# Redesigning a minibinder against a DUF1735 protein

The target is a DUF1735 domain-containing protein from Bacteroidota.

Target sequence: MKNRFFILMLGTACACTLWSCTKNLENTGFAFGEVFELNFAAQKTSDDGALSVLFSKIDDSRCPLELDCFWEGQAEVTLKVAALGEESLDLKLILRAGYEALAIDTLGNYIYTLEEVLPYPVEPPTANDNDYVIKLKVVEL

Starting binder: NLFKHMVMETYDRIRRELQKPYVEEFRRAAEEGDEEEIERARRRLKEFIMITRRIERILRRILDALQ

In silico complex, binder last:
């Protein structure tokens, strides 16, 4: 009788752990070669577990839609990327009109492309704007 | 050090511009599914990456020695 209670507790704990891991993998995964979204301060891991990508920093100086600026500005995104068994590295990608090369870089065995930085500012951004979402594409070499 | 920062930023911009055609060749080959062209494009891009990363490391060592 004690073993049945113990087995039931172990089974329940296992199921909860498996459900959490599965949901986290499905919600935090991405497929190579496909554009995916990544929220500021969030991390996603490729579906095969080989690469993790963290959106760690944003510096958005793009001209707000309500203003006329002397220059159009840019969105500078810093990622922390870590291949399996390797230390995290910083990768800077810049979204700037007319400068497509700054949105693409290679690091390790991967090509990173910054496709979009959302939202596009309507008003000058404040220090507390943490609602950024980026669209990324990662291709395996 | 402001000088080191300016040099490394300039190198990084030039490297990314020179890298573009290698990346585009690889992406195009991958989209078309031609395995021979994919492998050729991968090799050329990996060689470019290896060379430019070595240059970057050497450049950083030189700049560090000047400080």

Every structure and binding effect here is predicted by computer, not measured.

## 1. Binder positions 15, 27 and 46

Assume Arg15Thr, Arg27Lys and Lys46Tyr are introduced. Is binding expected to drop?

Prediction: Yes, sharply, and the starting design remains the incumbent. In its first helix, Arg15 forms a salt bridge with target Asp105 and Arg27 grazes target Ile104; in its second, Lys46 rests on target Leu141. Short, neutral threonine cannot make that bridge, but the mutant has no reliable pose to confirm the cause.

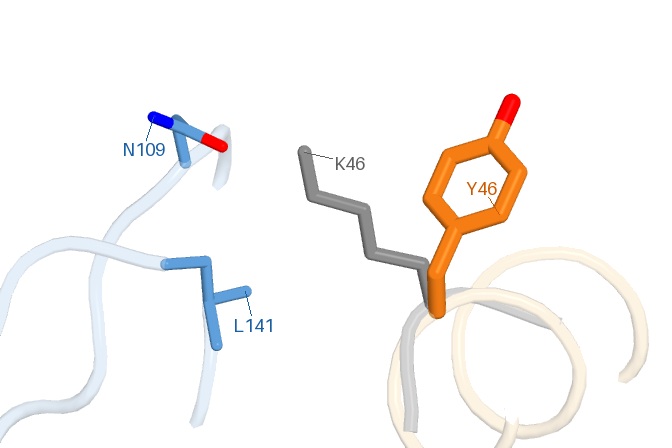
Lys46Tyr overlaid on the earlier pose near target Asn109 and Leu141, with the old side chain gray, the new one orange and target residues blue. The close-ups each come from a single predicted structure, whose polar contacts are dashed; the text goes by what most predictions agree on, which may be fewer bonds.

## 2. Binder positions 15, 17 and 26

How do Arg15Gln, Glu17Leu and Phe26Val affect binding strength?

Prediction: It decreases greatly, leaving no trustworthy complex. Glu17 only brushes target Ala101, whereas Phe26 lies against target Ile111 and Leu141. Valine may be too small to cover that hydrophobic pair, and glutamine lacks the charge of Arg15.

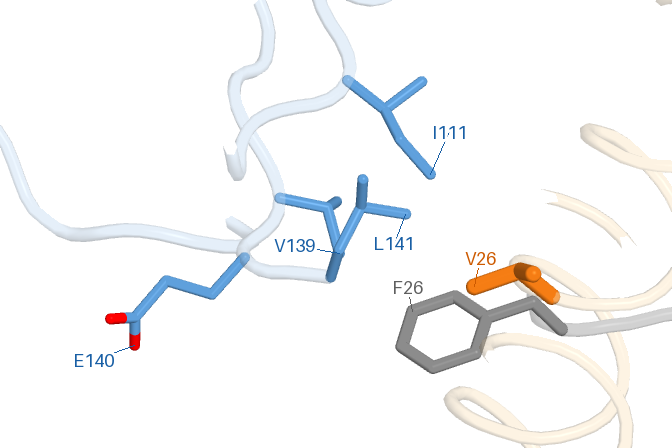
Phe26Val beside target Ile111, Val139, Glu140 and Leu141.

## 3. Binder positions 16, 20 and 42

Our budget covers only mutants that improve binding. Does one with Arg16Met, Lys20Arg and Arg42Glu qualify?

Prediction: It doesn't; binding falls steeply and the pose is uncertain. The incumbent's Arg16 hydrogen-bonds to the target backbone at Lys92 and Leu102 and pairs with target Asp105, neither of which methionine's side chain can do. Position 20 keeps the charge that pairs with target Glu100, while position 42, against target Leu141, has its charge reversed.

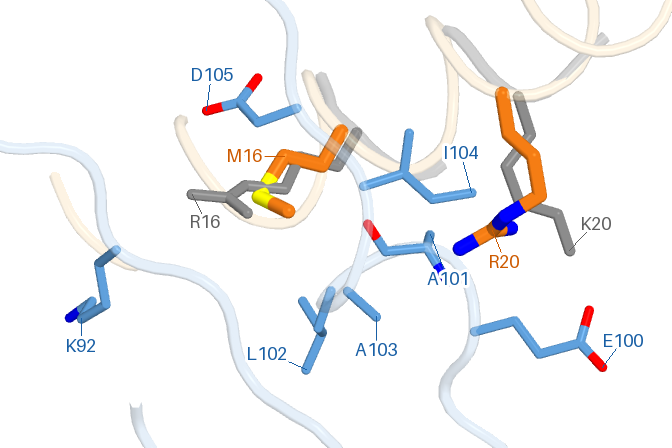
Arg16Met and Lys20Arg overlaid on the earlier pose, near target Lys92, Glu100, Leu102 and Asp105.

## 4. Binder positions 2 and 27

Suppose we make Leu2Met and Arg27Leu. Should binding drop?

Prediction: No, it rises greatly, and this mutant becomes the incumbent. Where Arg27 hardly reached target Ile104, Leu27 settles on target Val139, although Lys46 loses its packing on target Leu141. Position 2 makes no lasting contact before or after. Placing a hydrophobic side chain on a hydrophobic strand residue is a plausible explanation, but neither substitution is tested alone.

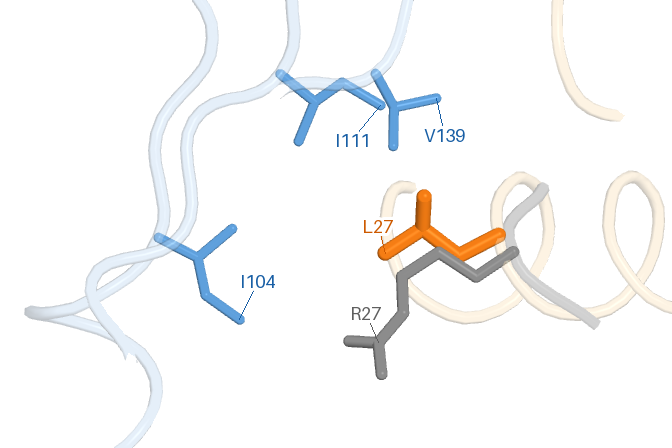
Arg27Leu beside target Ile104, Ile111 and Val139.

## 5. Binder positions 9, 15 and 27

What do Glu9Met, Arg15Tyr and Leu27Phe do to binding strength?

Prediction: It decreases. Tyr15 packs and hydrogen-bonds against target Asp105 in place of the salt bridge, and Gln19 loses its own bond to that aspartate. Phe27 touches target Ile111 as well as Val139, while position 9 stays out of contact. Weaker pairing with the aspartate may outweigh the added packing.

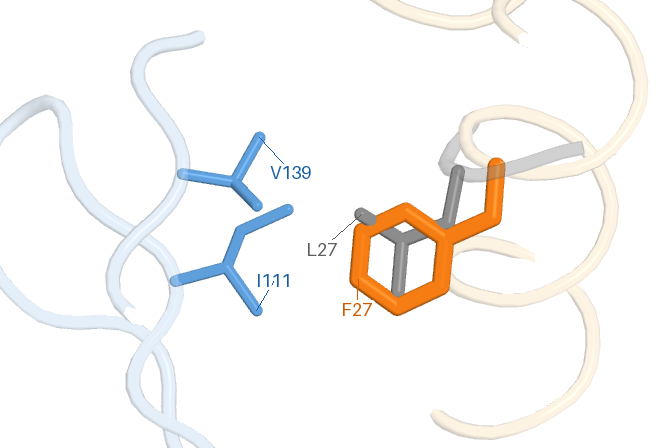
Leu27Phe beside target Ile111 and Val139.

## 6. Binder positions 16, 17 and 26

If only stronger binders are funded, do Arg16Trp, Glu17Phe and Phe26Ile qualify?

Prediction: They don't; binding goes far down, with no credible pose. Tryptophan cannot reproduce Arg16's mix of backbone bonds and charge, and a second bulky ring replaces Glu17 against target Ala101. Isoleucine also offers target Ile111 and Leu141 less surface than Phe26 does.

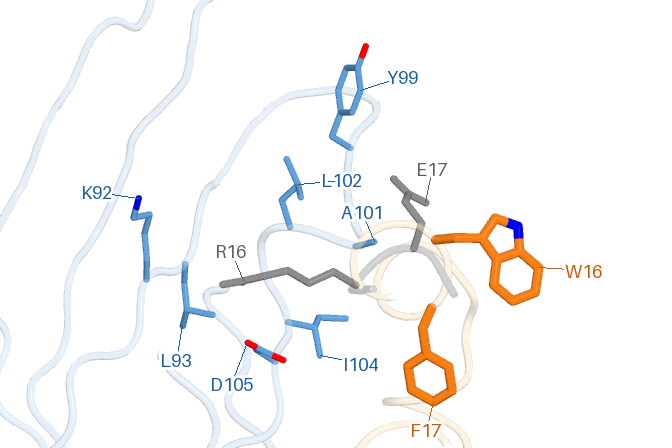
Arg16Trp and Glu17Phe overlaid on the earlier pose, near target Lys92, Ala101, Leu102 and Asp105.

## 7. Binder positions 16 and 19

Assume Arg16Met and Gln19Trp go in. Is binding expected to weaken?

Prediction: Yes, severely, and the binder cannot be placed with confidence. The incumbent's Gln19 hydrogen-bonds to target Asp105 and Thr106, about one helical turn from Arg16. Making both positions hydrophobic probably deprives this polar strand of its partners.

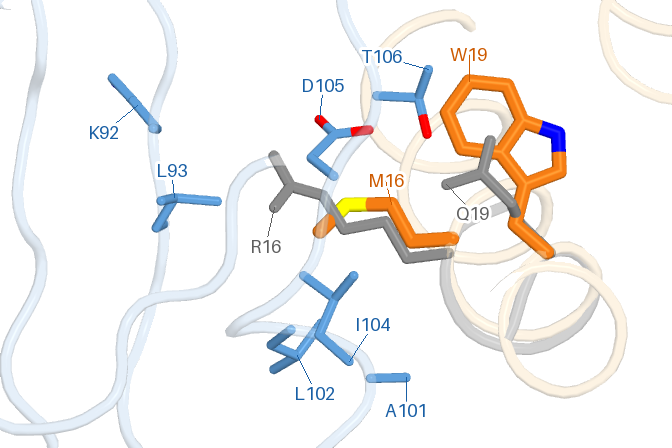
Arg16Met and Gln19Trp near target Lys92, Leu102, Asp105 and Thr106.

## 8. Binder positions 9, 16 and 49

What is the impact of Glu9Tyr, Arg16Tyr and Ile49Phe?

Prediction: Binding strength decreases greatly, and no dependable pose emerges. Glu9 has no steady partner to lose, but Ile49, on the second helix, rests on target Thr106. A ring could crowd that contact, and Tyr16 may fit poorly where flexible arginine reaches the target backbone.

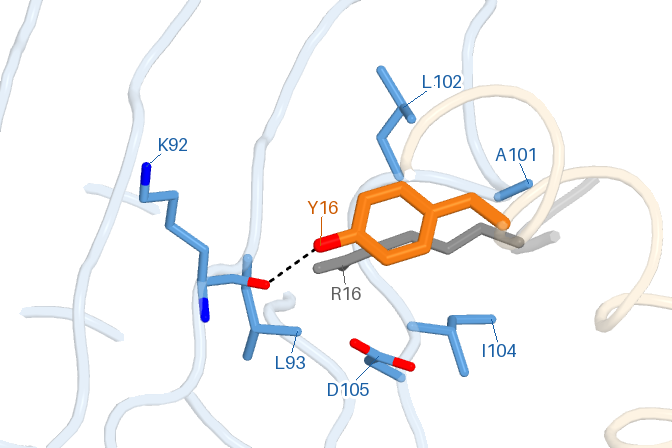
Arg16Tyr near target Lys92, Ala101, Leu102 and Asp105.

## 9. Binder positions 15 and 16

We can afford only improvements. Is Arg15Asn with Arg16Phe one?

Prediction: It isn't; binding plunges and the binder's placement is unresolved. Both arginines that pair with target Asp105 are gone, and phenylalanine has no side-chain donor for the target backbone. These losses probably compound.

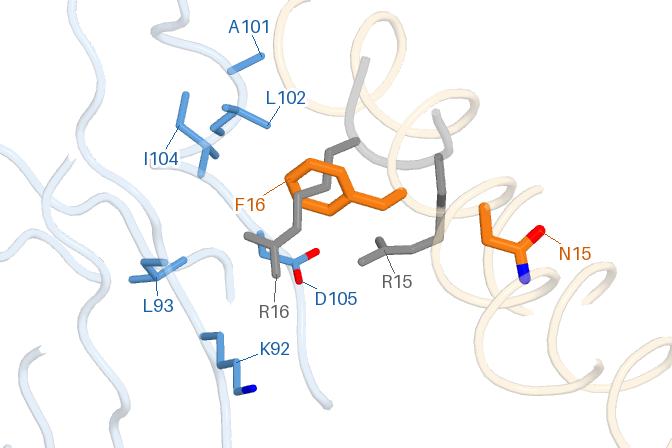
Arg16Phe and Arg15Asn near target Lys92, Leu102, Ile104 and Asp105.

## 10. Binder positions 13, 16 and 20

Suppose we introduce Arg13Gln, Arg16Gln and Lys20Leu. Should binding fall?

Prediction: No, it rises, and all three substitutions join the incumbent. Gln16 gives up the salt bridge to target Asp105 but hydrogen-bonds to the target backbone at Ala101, Leu102 and Ile104. Its amide can both donate and accept, which may suit this junction of helix and strand.

Leu20 packs on target Glu100 and Ala101, replacing lysine's salt bridge to the former, and Gln13 keeps arginine's contact with target Leu102. Elsewhere, Glu9 gains a salt bridge with target Lys92 and Asp12 no longer sits close to target Asp105, though Glu24 approaches the like-charged target Glu100. The credit belongs to the set.

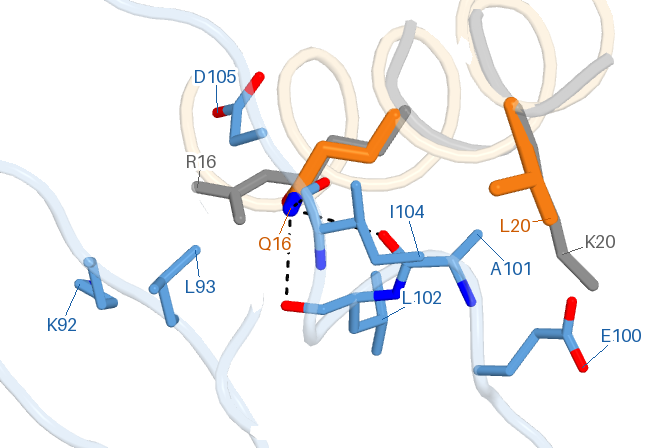
Arg16Gln and Lys20Leu near target Glu100, Ala101, Leu102, Ile104 and Asp105.

## 11. Binder positions 16, 20 and 49

How does binding strength respond to Gln16Arg, Leu20Glu and Ile49Leu?

Prediction: It decreases greatly. Arg16 recovers its earlier backbone bonds and salt bridge, and Leu49 still rests on target Thr106. Glu20 touches target Ala101 but no longer Glu100, while Glu17 and Gln19 also lose packing. Since earlier incumbents tolerate Arg16, suspicion falls on the new acid near the target's glutamate, though it is not tested alone.

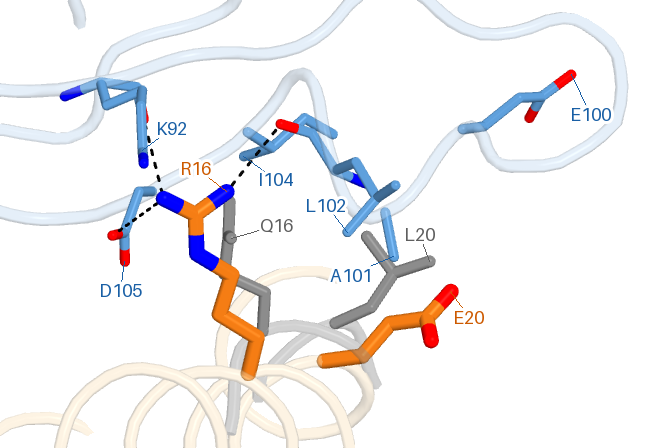
Gln16Arg and Leu20Glu near target Lys92, Glu100, Ala101 and Asp105.

## 12. Binder positions 27 and 53

With money only for tighter binders, do Leu27Trp and Arg53Lys qualify?

Prediction: They don't; binding is about flat, so the incumbent stays. Trp27 packs on target Ile104 instead of Val139, Leu20 slips off target Glu100, and position 53 has no steady contact either way. Position 27 apparently has room for a large ring, with no evident benefit.

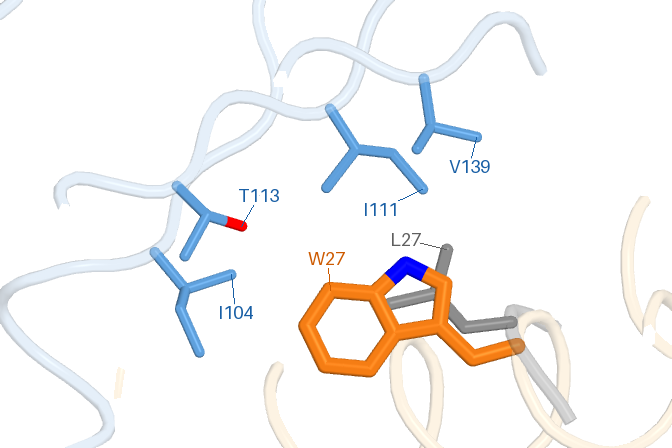
Leu27Trp beside target Ile104, Ile111, Thr113 and Val139.

## 13. Binder positions 15 and 46

Assume we make Arg15Asn and Lys46Arg. Is binding expected to drop?

Prediction: Yes, it drops. Arg46 hydrogen-bonds to target Asn109 and the backbone of target Leu141, both of which lysine only skims. Asn15, however, loses hold of target Asp105, and Leu20 leaves target Glu100. The new bonds seem not to repay the lost salt bridge.

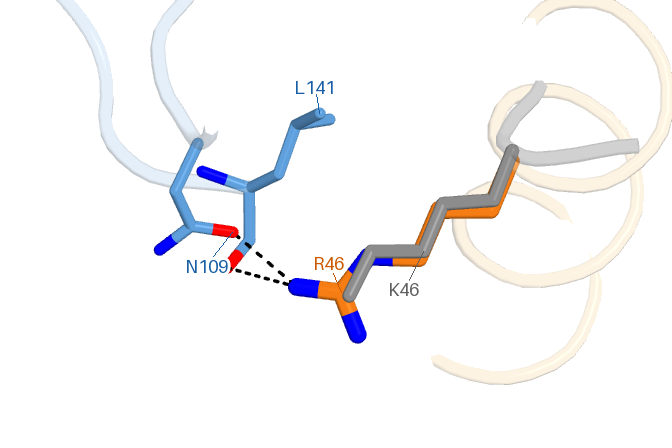
Lys46Arg beside target Asn109 and Leu141.

## 14. Binder positions 9 and 16

What effect do Glu9Trp and Gln16Glu have on binding strength?

Prediction: It decreases. Trp9 forfeits the salt bridge with target Lys92 and finds no replacement. Glu16 still packs against the target but loses glutamine's backbone bonds and brings a negative charge close to target Asp105; Gln13 and Leu20 also shed contacts. Glutamate has nearly glutamine's shape, so any cost at position 16 probably comes from its charge and missing donor.

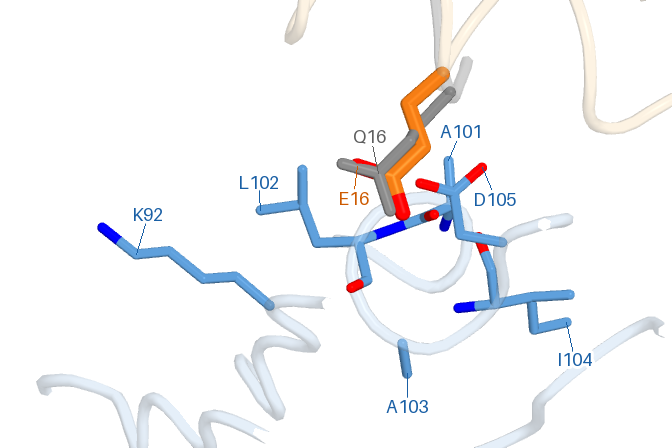
Gln16Glu near target Ala101, Leu102, Ile104 and Asp105.

## 15. Binder positions 17, 26 and 27

Only gains fit the budget. Do Glu17Leu, Phe26Val and Leu27Tyr make the cut?

Prediction: They don't; binding falls heavily, without a convincing pose. The replaced residues rest on target Ala101, on Ile111 and Leu141, and on Val139, respectively. Position 27 has already accepted a ring, so shrinking Phe26 is a likelier cause, although Glu17Leu accompanies Phe26Val in both mutants that carry it.

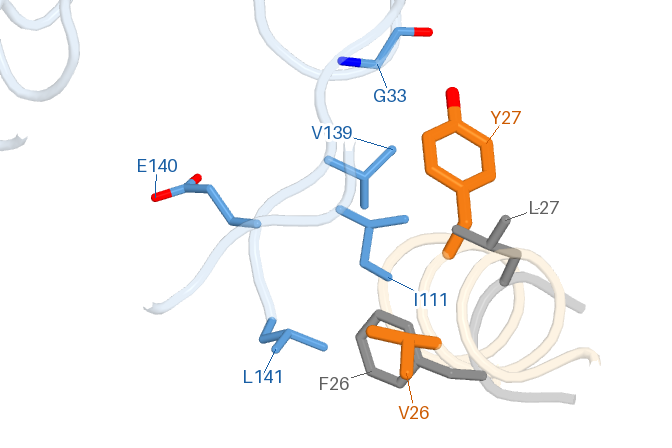
Phe26Val and Leu27Tyr overlaid on the earlier pose, near target Ile111, Val139 and Leu141.

## 16. Binder positions 13 and 19

Suppose Gln13Met and Gln19Arg are introduced. Should binding weaken?

Prediction: Yes, greatly. Arg19 keeps a hydrogen bond to target Thr106 and adds a salt bridge to target Asp105 and a backbone bond to target Ile104. Yet Met13 leaves target Leu102, Gln16 loses its bond to that residue's backbone, and Glu9 and Arg15 lose their salt bridges. The new arginine may compete with Arg15 and unsettle the helix's other contacts.

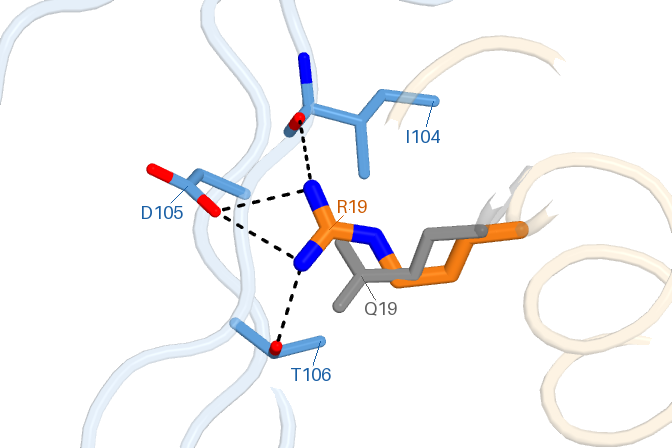
Gln19Arg beside target Ile104, Asp105 and Thr106.

## 17. Binder positions 9, 24 and 26

What happens to binding strength with Glu9Gln, Glu24Leu and Phe26Pro?

Prediction: It decreases greatly, and the complex is no longer reliably modelled. Leu24 removes a like charge near target Glu100, but Gln9 cannot form a salt bridge with target Lys92. Proline takes away the ring covering target Ile111 and Leu141 and probably distorts the binder's helix.

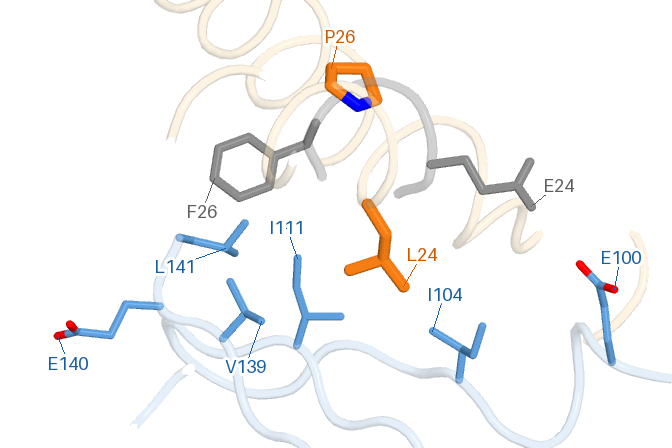
Phe26Pro and Glu24Leu overlaid on the earlier pose, near target Glu100, Ile111 and Leu141.

## 18. Binder positions 16 and 19

If we pay only for better binding, do Gln16Ile and Gln19Arg qualify?

Prediction: They don't; binding goes far down. Ile16 touches target Ala101 and Leu102 but makes none of glutamine's backbone bonds, and Gln13 loses its packing. Arg19 again pairs with target Asp105 while Arg15 and Glu9 lose their salt bridges, which supports the idea of competing arginines.

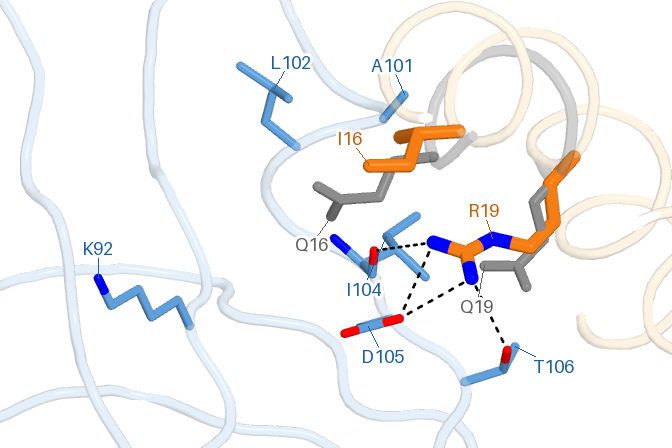
Gln16Ile and Gln19Arg near target Ala101, Leu102, Asp105 and Thr106.

## The final design

The best design is mutant 10, which carries Leu2Met, Arg13Gln, Arg16Gln, Lys20Leu and Arg27Leu. It has a confidently modelled interface and is predicted to bind far better than the start.

Final binder: NMFKHMVMETYDQIRQELQLPYVEEFLRAAEEGDEEEIERARRRLKEFIMITRRIERILRRILDALQ

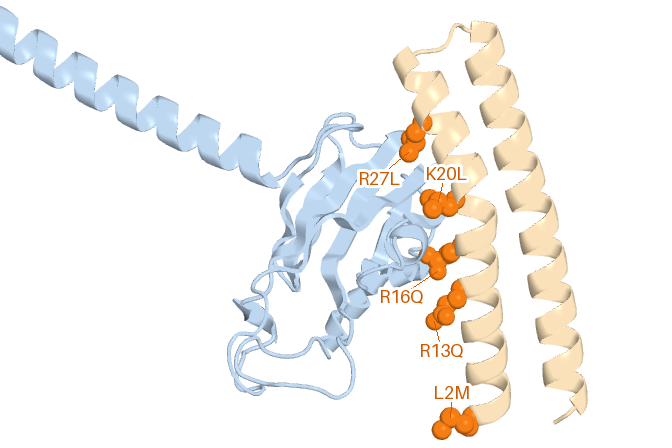
The final complex, with the target pale blue, the binder pale orange and side chains that differ from the start as orange spheres.

## What does this target want from a binder?

Every mutant combines substitutions, so these preferences are inferences. Along the target's stretch from Ala101 to Thr106, the predictions favor polar binder side chains: Arg15 for the salt bridge to Asp105, Gln16 for the backbone, and Gln19 for Asp105 and Thr106. Beside them, binder Glu9 pairs with target Lys92, and binder Gln13 and Glu17 rest on the target's helix.

Elsewhere they favor hydrophobic packing: binder Leu20 on target Glu100 and Ala101, Phe26 on target Ile111 and Leu141, and Leu27 on target Val139, with tryptophan about as good at 27. From the binder's second helix, Arg42 and Leu45 cover target Leu141, and Ile49 meets target Thr106.

On the binder, the predictions argue against replacing Arg15, shrinking Phe26, putting hydrophobic or aromatic residues at 16, placing acids at 16 or 20, and enlarging Gln19 to arginine or tryptophan. Above all, they disfavor new contacts that come at the expense of these established ones.